Antibody substitutions against 7,8-dihydroneopterin aldolase

Target, 7,8-dihydroneopterin aldolase from Actinomycetes (residues written without a prefix): MVNQGFEGFDRITLTGVEALGYHGVLPSERENGQPFIVDVVLHAEIRQAGRTDDLDHTVDYSEVADTIVAAITGQPLNLIEALAQRIAESIFALESATRTNVSVVEVTVHKPQAPINVPFSDVSVTIVRVR

Starting antibody Fv (heavy chain H: and light chain L:, each numbered sequentially): VH: DVQLQESGPSLVKPSQTLSLTCSVTGDSISNNAWSWIRKFPGNRLEYMGYVLNLDRARYNPSLKSRISITRDTSKNQYYLDLNSVTTEDTATYYCANVGGRYWGQGTLVTVSA VL: DIVLTQSPATLSVTPGNSVSLSCRASQSVGGSLHWYQQKSHESPRLLIKATSTLLSGIPSRFSGSGSGTDFTLSINSVETEDFGMYFCQQQYGFPFTFGGGTKLEIK

The two are predicted to dock like this:
């Protein structure tokens, strides 16, 4: 078996989508909120978009960004793993993602202001979801 | 109990840089995201930007490259620098956390010749 | 930028009466709409976050409602301490923006 699933898809990367959210388990997180930063990588069939220069043959990057912001600013969740899962599910539900056969969504959620008692630079979770 | 206090000049000449300090007590600045907000004469509020850990900052596009927000964890302070000011930058400047629970008392900065 | 339009600009009320303040967004902000009170010579005070969540220490006569583009701050039985400016703020899209304010004053 050749590594066909890996080689058969192009990738779309959207980095650094940032919004204020209230995710977390602590009362202070639910009260104060904090910015979350999200990166996504979509594995999709976009060869036709490259050949035709047609927006209808690719993923709508604005829709993806709006989906991420809606998840970050939405109803609070306890875990950034759950936020990442919600983002992946929402991206898969986009019409443009279905149209371009998005098969893999990689989501990274950064929580740089996480209330951790030791010095640190960042906390993040990366998930990979396949359909 | 978290408290914020703005400090800096009350009068700045056009074309100069406006520099303000926000001193934070009662918590480490690493535990929140911190912002600058200003109120113009006539009650219009403008969100200027915020700063996170790792010198990550986000700025209102209306301020273009004139704005810089930085922090110093050893002093538990964060700063506003606004370059090339004009009389239109006359406002009361507030430091606040991004979530809006904590605000400084505000400092009026007048830009005039 | 997302524009927030507050109405009315000024609202005169006799203490004891109830009022509603309107905030309308130029596009959907989901539920990411907050309400502040600012009295003369004071800093803004967050009253309600995320449309309807009342902050600790804020009197229960304050409530918020709405979604998407249309939001309301309600004050049931206004007290003399409630007079001042009220601002809405959205934190859905950056830059975050404020409404122009409603002045609540004694009739």
């Amino acid at each position: 078996m050749v590594n066909q699933g890996f080689e058969g898809f192009d990738r779309i990367t959207l980095t650094g989508v940032e919004a204020l959210g209230y995710h977390g388990v602590l009362p202070s997180e639910r009260e104060n909120g904090q910015p979350f930063i999200v990166d996504v990588v979509l594995h999709a069939e976009i060869r036709q978009a490259g050949r035709t220069d047609d927006l209808d043959h690719t993923v709508d990057y604005s829709e993806v960004a709006d989906t991420i912001v809606a998840a970050i600013t939405g109803q609070p969740l306890n875990l950034i793993e759950a936020l990442a899962q919600r983002i992946a599910e929402s991206i898969f539900a986009l019409e443009s993602a279905t149209r371009t056969n998005v098969s893999v969504v990689e989501v990274t959620v950064h929580k740089p202001q996480a209330p951790i008692n030791v010095p640190f630079s960042d906390v993040s979770v990366t998930i990979v979801r396949v359909r | 109990d978290v408290q914020l206090q703005e400090s800096g000049p009350s009068l700045v000449k056009p074309s100069q840089t406006l520099s303000l300090t926000c001193s934070v007590t009662g918590d480490s600045i690493s535990n929140n995201a911190w912002s600058w907000i200003r109120k113009f004469p006539g009650n219009r509020l403008e969100y200027m930007g915020y700063v996170l850990n790792l010198d990550r900052a986000r700025y209102n596009p209306s301020l273009k490259s004139r704005i810089s927000i930085t922090r110093d964890t050893s002093k538990n302070q964060y700063y506003l620098d606004l370059n090339s000011v004009t009389t239109e930058d006359t406002a009361t400047y507030y430091c606040a956390n991004v979530g809006g629970r904590y605000w400084g008392q505000g400092t009026l900065v007048t830009v005039s010749a | 930028d997302i524009v927030l339009t507050q109405s009315p600009a000024t609202l005169s009320v006799t203490p004891g009466n109830s009022v509603s303040l309107s905030c309308r967004a130029s596009q959907s902000v989901g539920g990411s709409l907050h309400w502040y009170q600012q009295k003369s010579h004071e800093s803004p005070r967050l009253l309600i976050k995320a449309t309807s969540t009342l902050l600790s220490g804020i009197p229960s006569r304050f409530s918020g409602s709405g979604s998407g583009t249309d939001f309301t701050l309600s004050i049931n039985s206004v007290e003399t301490e409630d007079f001042g400016m009220y601002f809405c703020q959205q934190q859905y899209g950056f830059p975050f923006t404020f409404g122009g304010g409603t002045k609540l004053e004694i009739k």

All structures and outcomes described here come from computation, and none has been measured.

1. What does R to N at position H:58, in CDR-H2, do to the starting antibody? Result: The substitution is expected to reduce affinity. H:R58 lies against E18 and hydrogen-bonds to its backbone, while the mutant has no reliable modelled pose. The shorter, uncharged asparagine probably replaces arginine poorly beside this acidic strand residue.

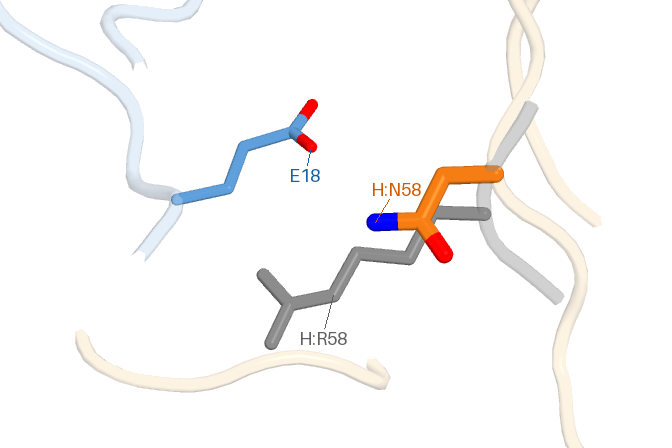
R to N at H:58 beside E18, with the old side chain gray, the new one orange and target residues blue. Only one of the repeated predictions is pictured each time, with dashes for its possible hydrogen bonds; some don't hold up in repeat predictions, and the text doesn't count them.

2. How does a mutant fare with R to N at H:56, N to H at H:97 and Y to F at L:92? Result: Predicted affinity is essentially unchanged, and the parent stays. H:56 gives up its packing on I37, but H:H97 settles against target N32, H:R101 gains a hydrogen bond to that residue, and L:F92 covers A70 as well as V69. Gains and losses may cancel.

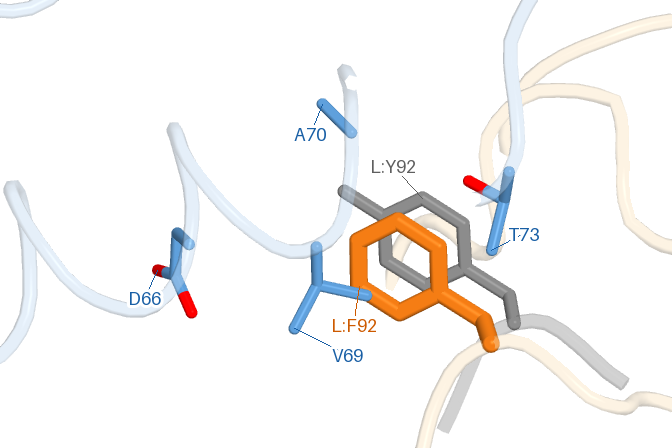
Y to F at L:92, with target D66, V69, A70 and T73.

3. What follows from Y to H at H:102, in CDR-H3? Result: This is expected to reduce affinity, and the mutant cannot be placed with confidence. H:Y102 only grazes target N32, so its contacts do not explain the loss.

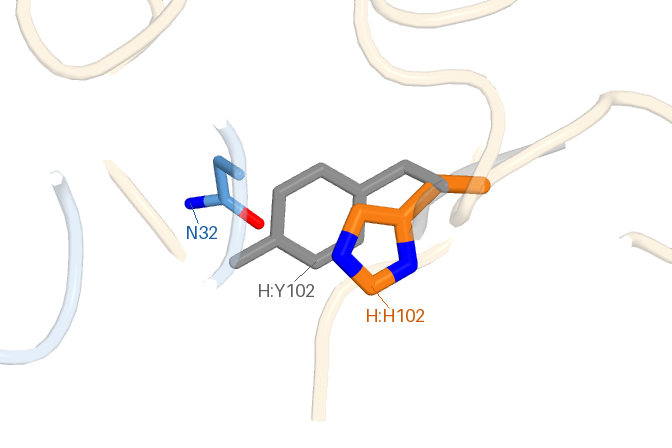
Y to H at H:102, near target N32.

4. What happens with I to H at H:29, N to S at H:31 and R to Y at H:101? Result: A large reduction in affinity is expected, with no dependable pose. Neither CDR-H1 residue has a steady target contact in the parent, whereas H:R101 forms a salt bridge with E31. Losing that positive charge is a plausible cause, though the other substitutions may contribute.

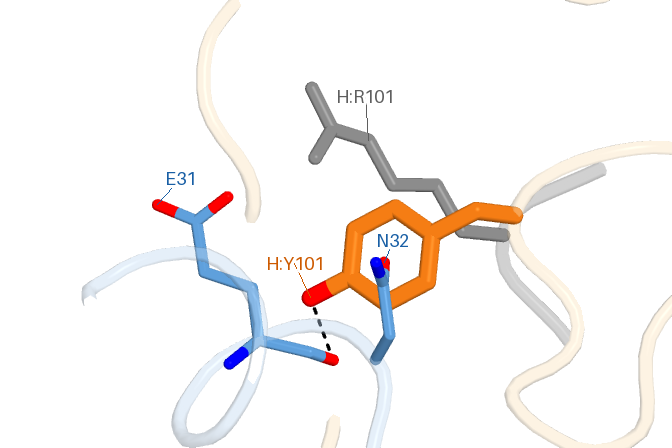
R to Y at H:101, with target E31 and N32.

5. How does R to Y at H:58 compare with the parent? Result: It is expected to reduce affinity sharply, and its pose is uncertain. Like asparagine, tyrosine lacks the arginine's charge next to E18, and its rigid ring may also be harder to accommodate.

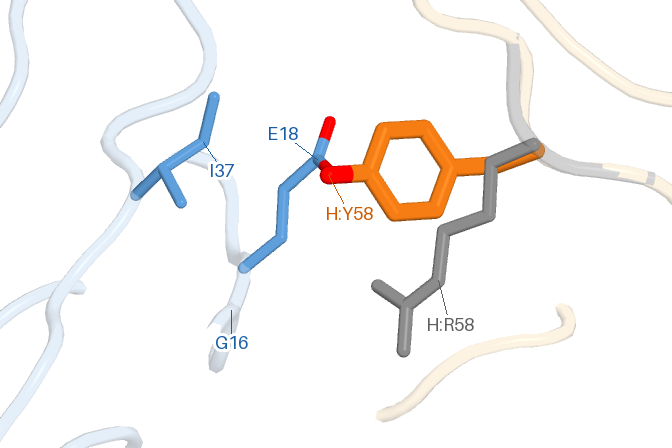
R to Y at H:58, laid onto the parent's pose, with target G16, E18 and I37.

6. What is the effect of T to E at L:53, in CDR-L2, with F to L at L:94, in CDR-L3? Result: The pair is expected to enhance affinity, and this mutant becomes the parent. Neither position touches the target steadily before or after, and H:V98 loses its packing on L20. The contacts leave the gain unexplained.

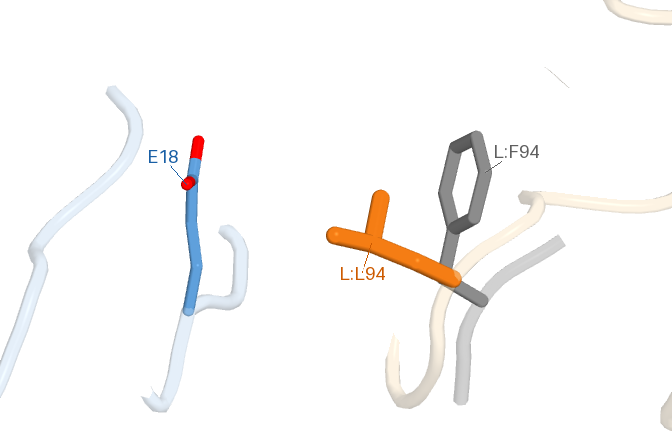
F to L at L:94, near target E18.

7. What comes of L to P at H:52, S to N at L:32 and L to D at L:55? Result: Together they are expected to reduce affinity greatly, and no trustworthy pose emerges. In the parent, H:L52 rests on P35 and Q113, L:S32 rests on T73, and L:L55 brushes E31. Proline could distort CDR-H2, and aspartate could repel E31, but the effects cannot be separated.

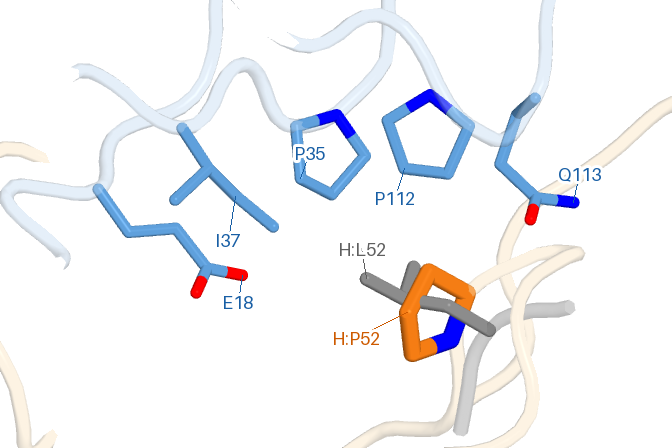
L to P at H:52, laid onto the parent's pose, with target E18, P35, I37, P112 and Q113.

8. What about R to G at H:101, Y to H at H:102, S to R at L:32 and Y to Q at L:92? Result: Expected affinity falls steeply, and the pose is unresolved. Glycine cannot make the salt bridge to E31, glutamine removes the ring that lies on V69, and arginine may crowd T73. The mutant also includes the H:102 substitution that is unfavorable alone in mutant 3.

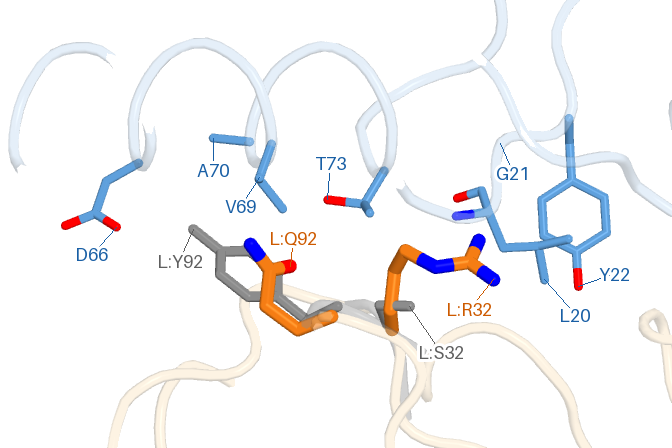
S to R at L:32 and Y to Q at L:92, laid onto the parent's pose, with target L20, G21, Y22, D66, V69, A70 and T73.

9. How do L to M at H:52, R to N at H:58 and R to K at H:101 work together? Result: They are expected to enhance affinity, and all pass into the new parent. The flexible H:M52 keeps P35 and Q113 and also reaches P112, while H:K101 preserves the salt bridge with E31. H:N58 gives up the salt bridge that arginine makes to E18 in the parent, but L:L94 now packs there. H:V98 returns to L20, H:G99 forms a backbone hydrogen bond with target N32, and L:S32 loses its packing on T73. Since asparagine at H:58 is unfavorable in mutant 1, its effect seems to depend on, or be outweighed by, the other changes.

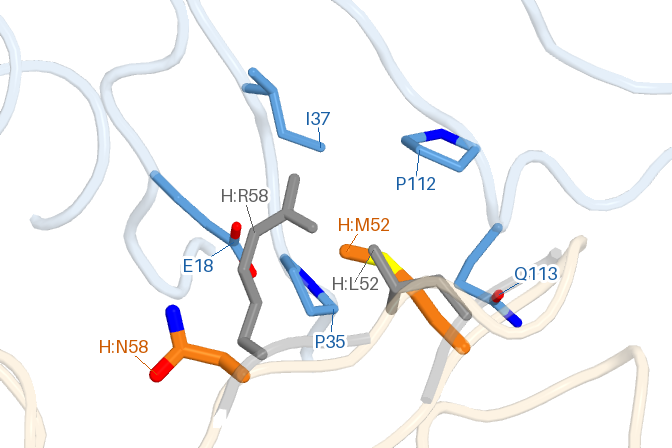
L to M at H:52 and R to N at H:58, with target E18, P35, I37, P112 and Q113.

10. What do N to S at H:31 and L to V at L:94 change? Result: They are expected to reduce affinity. H:31 just skims Q113 with either side chain, but L:V94 loses the packing that leucine makes on E18. Valine's shorter reach is the likelier explanation, although it is not tested alone.

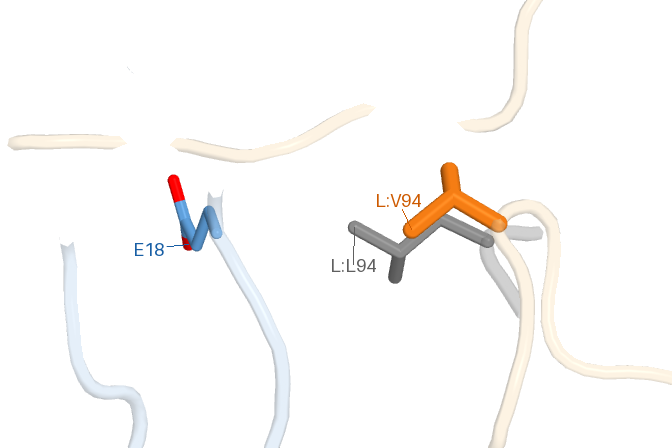
L to V at L:94, near target E18.

11. What happens with M to S at H:52 and K to D at framework position L:49? Result: The mutant is expected to reduce affinity severely and has no convincing pose. Serine is probably too small to span P35, P112 and Q113. L:K49 lies on Y22 and hydrogen-bonds to the backbone of R30 and E31, whereas aspartate cannot donate such bonds and brings negative charge toward E31. Either substitution could be responsible.

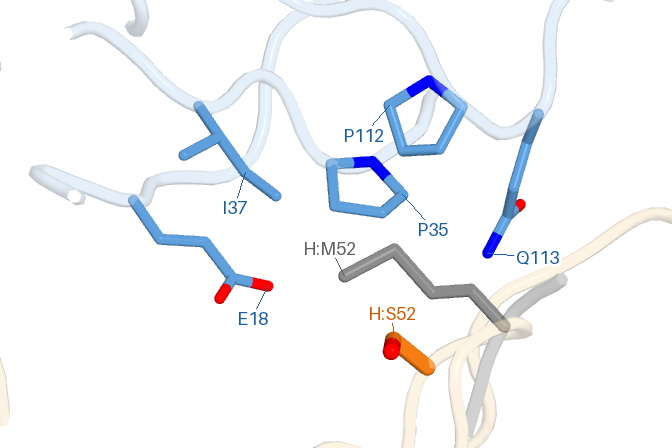
M to S at H:52, with target E18, P35, I37, P112 and Q113.

12. What does F to L at L:96, in CDR-L3, do? Result: This single substitution is expected to enhance affinity and is carried forward. Phenylalanine hardly meets L20, while the smaller leucine packs against it, as H:Y50 now does too. L:S32 gains a hydrogen bond to the T73 backbone and L:H34 gains one to Y22, although L:K49 loses its packing on Y22 and L:Q91 its packing on L20. A branched aliphatic side chain appears to let the antibody fit more closely around L20.

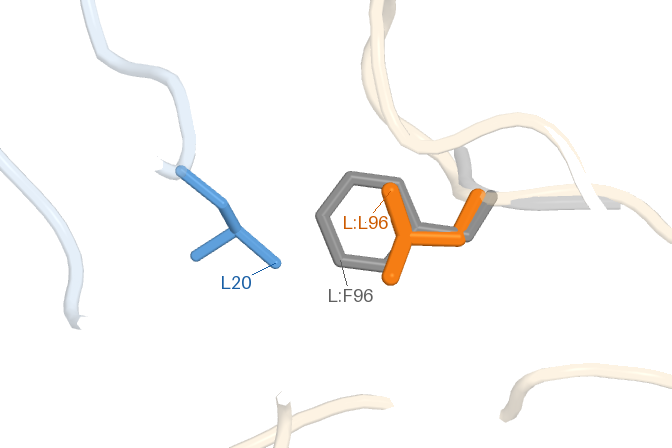
F to L at L:96, beside target L20.

13. What is the effect of S to A at L:32, in CDR-L1? Result: Affinity is expected to stay about level, so the parent is retained. Without a hydroxyl, L:32 loses its hydrogen bond to the T73 backbone. The bond from L:H34 to Y22 also goes, while L:K49 regains Y22 and L:Q91 regains L20. The serine's bond thus appears dispensable.

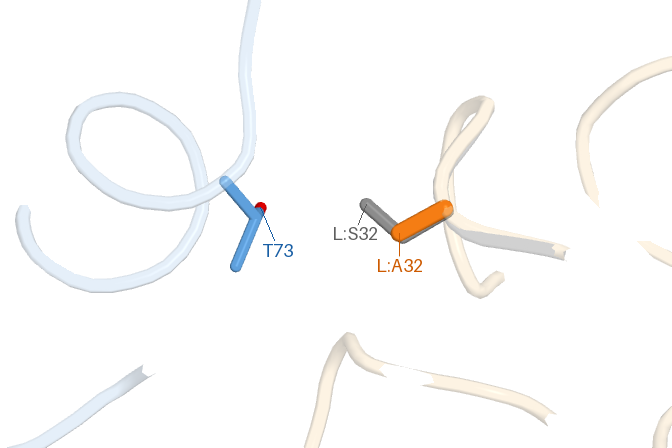
S to A at L:32, beside target T73.

14. How does a mutant with R to L at H:56 and K to W at H:101 fare? Result: A major reduction in affinity is expected. H:L56 packs on P112, which arginine only brushes, and H:W101 lies against E31 and hydrogen-bonds to its backbone. The light chain regains packing on Y22 and L20. However, the salt bridge to E31 disappears, as do hydrogen bonds from H:N53 to Q113 and from L:H34 to Y22. As in mutants 4 and 8, the loss of charge at H:101 is a likely contributor.

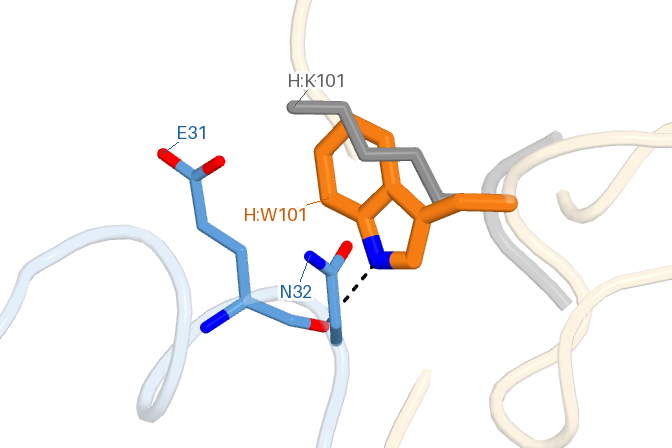
K to W at H:101, with target E31 and N32.

15. What follows from N to H at H:32, D to G at H:55, G to L at H:100 and S to A at L:32? Result: The combination is expected to enhance affinity and becomes the parent. H:H32 keeps the packing on target N32 and the backbone hydrogen bond to Q113. H:55 and H:100 make no steady contact in either form, and L:A32 again loses the bond to T73. Elsewhere, new hydrogen bonds link H:N97 to target N32, H:Y102 to E31 and H:N53 to the F120 backbone, while H:N53 loosens its hold on Q113 and L:H34 releases Y22. The L:32 substitution is neutral alone, so the gain may come from resettled heavy-chain loops, with no single substitution identifiable as the cause.

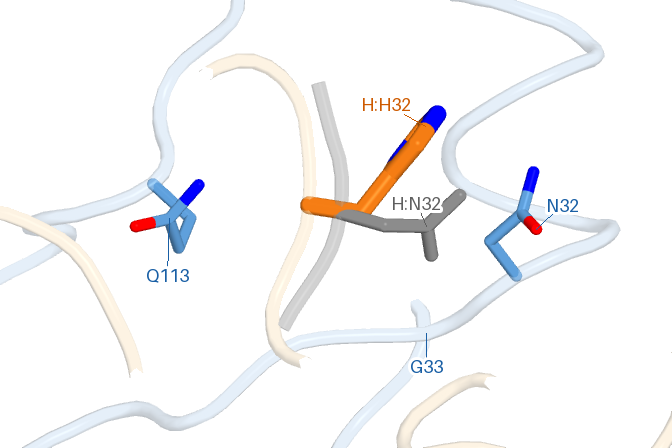
N to H at H:32, with target N32, G33 and Q113.

16. What comes of Y to V at H:50 with K to Q at L:49? Result: These are expected to reduce affinity markedly, leaving the pose in doubt. H:Y50 hydrogen-bonds to E18 and covers L20 and P35, a role for which valine lacks both the hydroxyl and the reach. L:K49 lies on Y22 and bonds to the R30 backbone, and glutamine is shorter and uncharged. Both losses may matter.

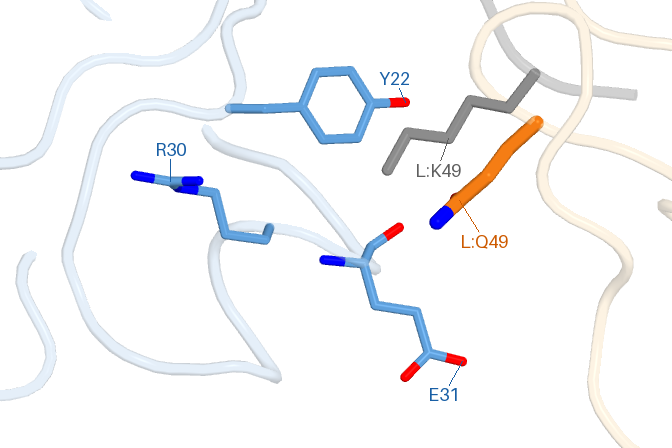
K to Q at L:49, with target Y22, R30 and E31.

17. What happens with S to L at H:30, M to Y at H:52, G to A at H:99 and H to R at L:34? Result: The mutant is expected to reduce affinity. H:L30 keeps its backbone bond to Q113, L:R34 gains a hydrogen bond to Y22, and H:N58 packs on E18. H:A99 packs on Y22 and target N32 but loses glycine's backbone bond to the latter. H:Y52 holds P35 and P112 without Q113, H:H32 loses its bond to Q113, H:A33 leaves P35, and L:K49 leaves Y22. The larger side chains may push neighboring residues out of place.

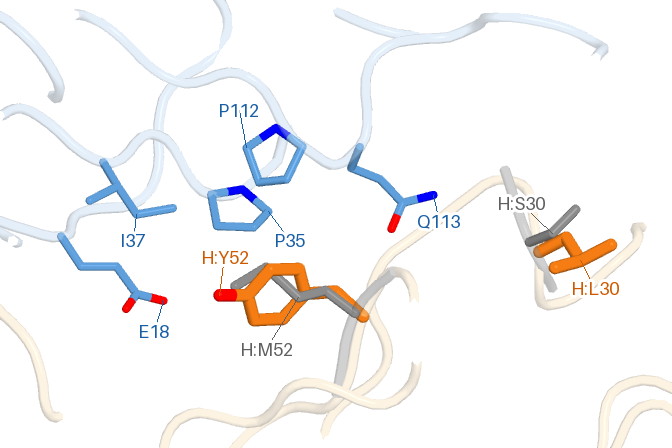
M to Y at H:52 and S to L at H:30, with target E18, P35, I37, P112 and Q113.

The best design is mutant 15, which accumulates the substitutions of mutants 6, 9, 12 and 15. Its interface is modelled with confidence, and its expected affinity is far above that of the starting antibody.

Final sequence: VH: DVQLQESGPSLVKPSQTLSLTCSVTGDSISNHAWSWIRKFPGNRLEYMGYVMNLGRANYNPSLKSRISITRDTSKNQYYLDLNSVTTEDTATYYCANVGLKYWGQGTLVTVSA VL: DIVLTQSPATLSVTPGNSVSLSCRASQSVGGALHWYQQKSHESPRLLIKATSELLSGIPSRFSGSGSGTDFTLSINSVETEDFGMYFCQQQYGLPLTFGGGTKLEIK

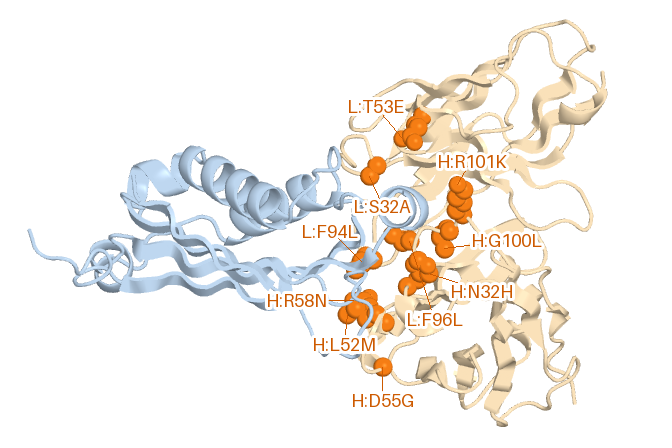
The final complex, with the target pale blue, the antibody pale orange and side chains that differ from the start as orange spheres.

Against this target, the predictions favor nonpolar packing on the strand residues L20 and P35. L20 is met by H:V98, L:Q91 and leucine at L:96, the last supported by a substitution tested alone. Tyrosine at H:50 spans L20 and P35 while bonding to E18, and leucine at L:94 packs on E18. Methionine at H:52 extends the packing to P112 and Q113, and backbone hydrogen bonds from H:30, H:32 and H:53 hold Q113.

At the helix bearing R30, E31 and N32, the predictions favor charge and hydrogen bonding: lysine or arginine at H:101 and tyrosine at H:102 for E31, H:N97 and H:G99 for N32, and lysine at L:49 for the R30 backbone and nearby Y22. On the other helix, an aromatic ring at L:92 covers V69 and A70, and either serine or alanine suits L:32 beside T73.

The predictions disfavor histidine at H:102 and tyrosine at H:58, and asparagine at H:58 succeeds only alongside other changes. On the less direct evidence of combined substitutions, they also argue against removing the positive charge at H:101 or L:49, shortening H:50 or L:94, and putting proline, serine or tyrosine at H:52.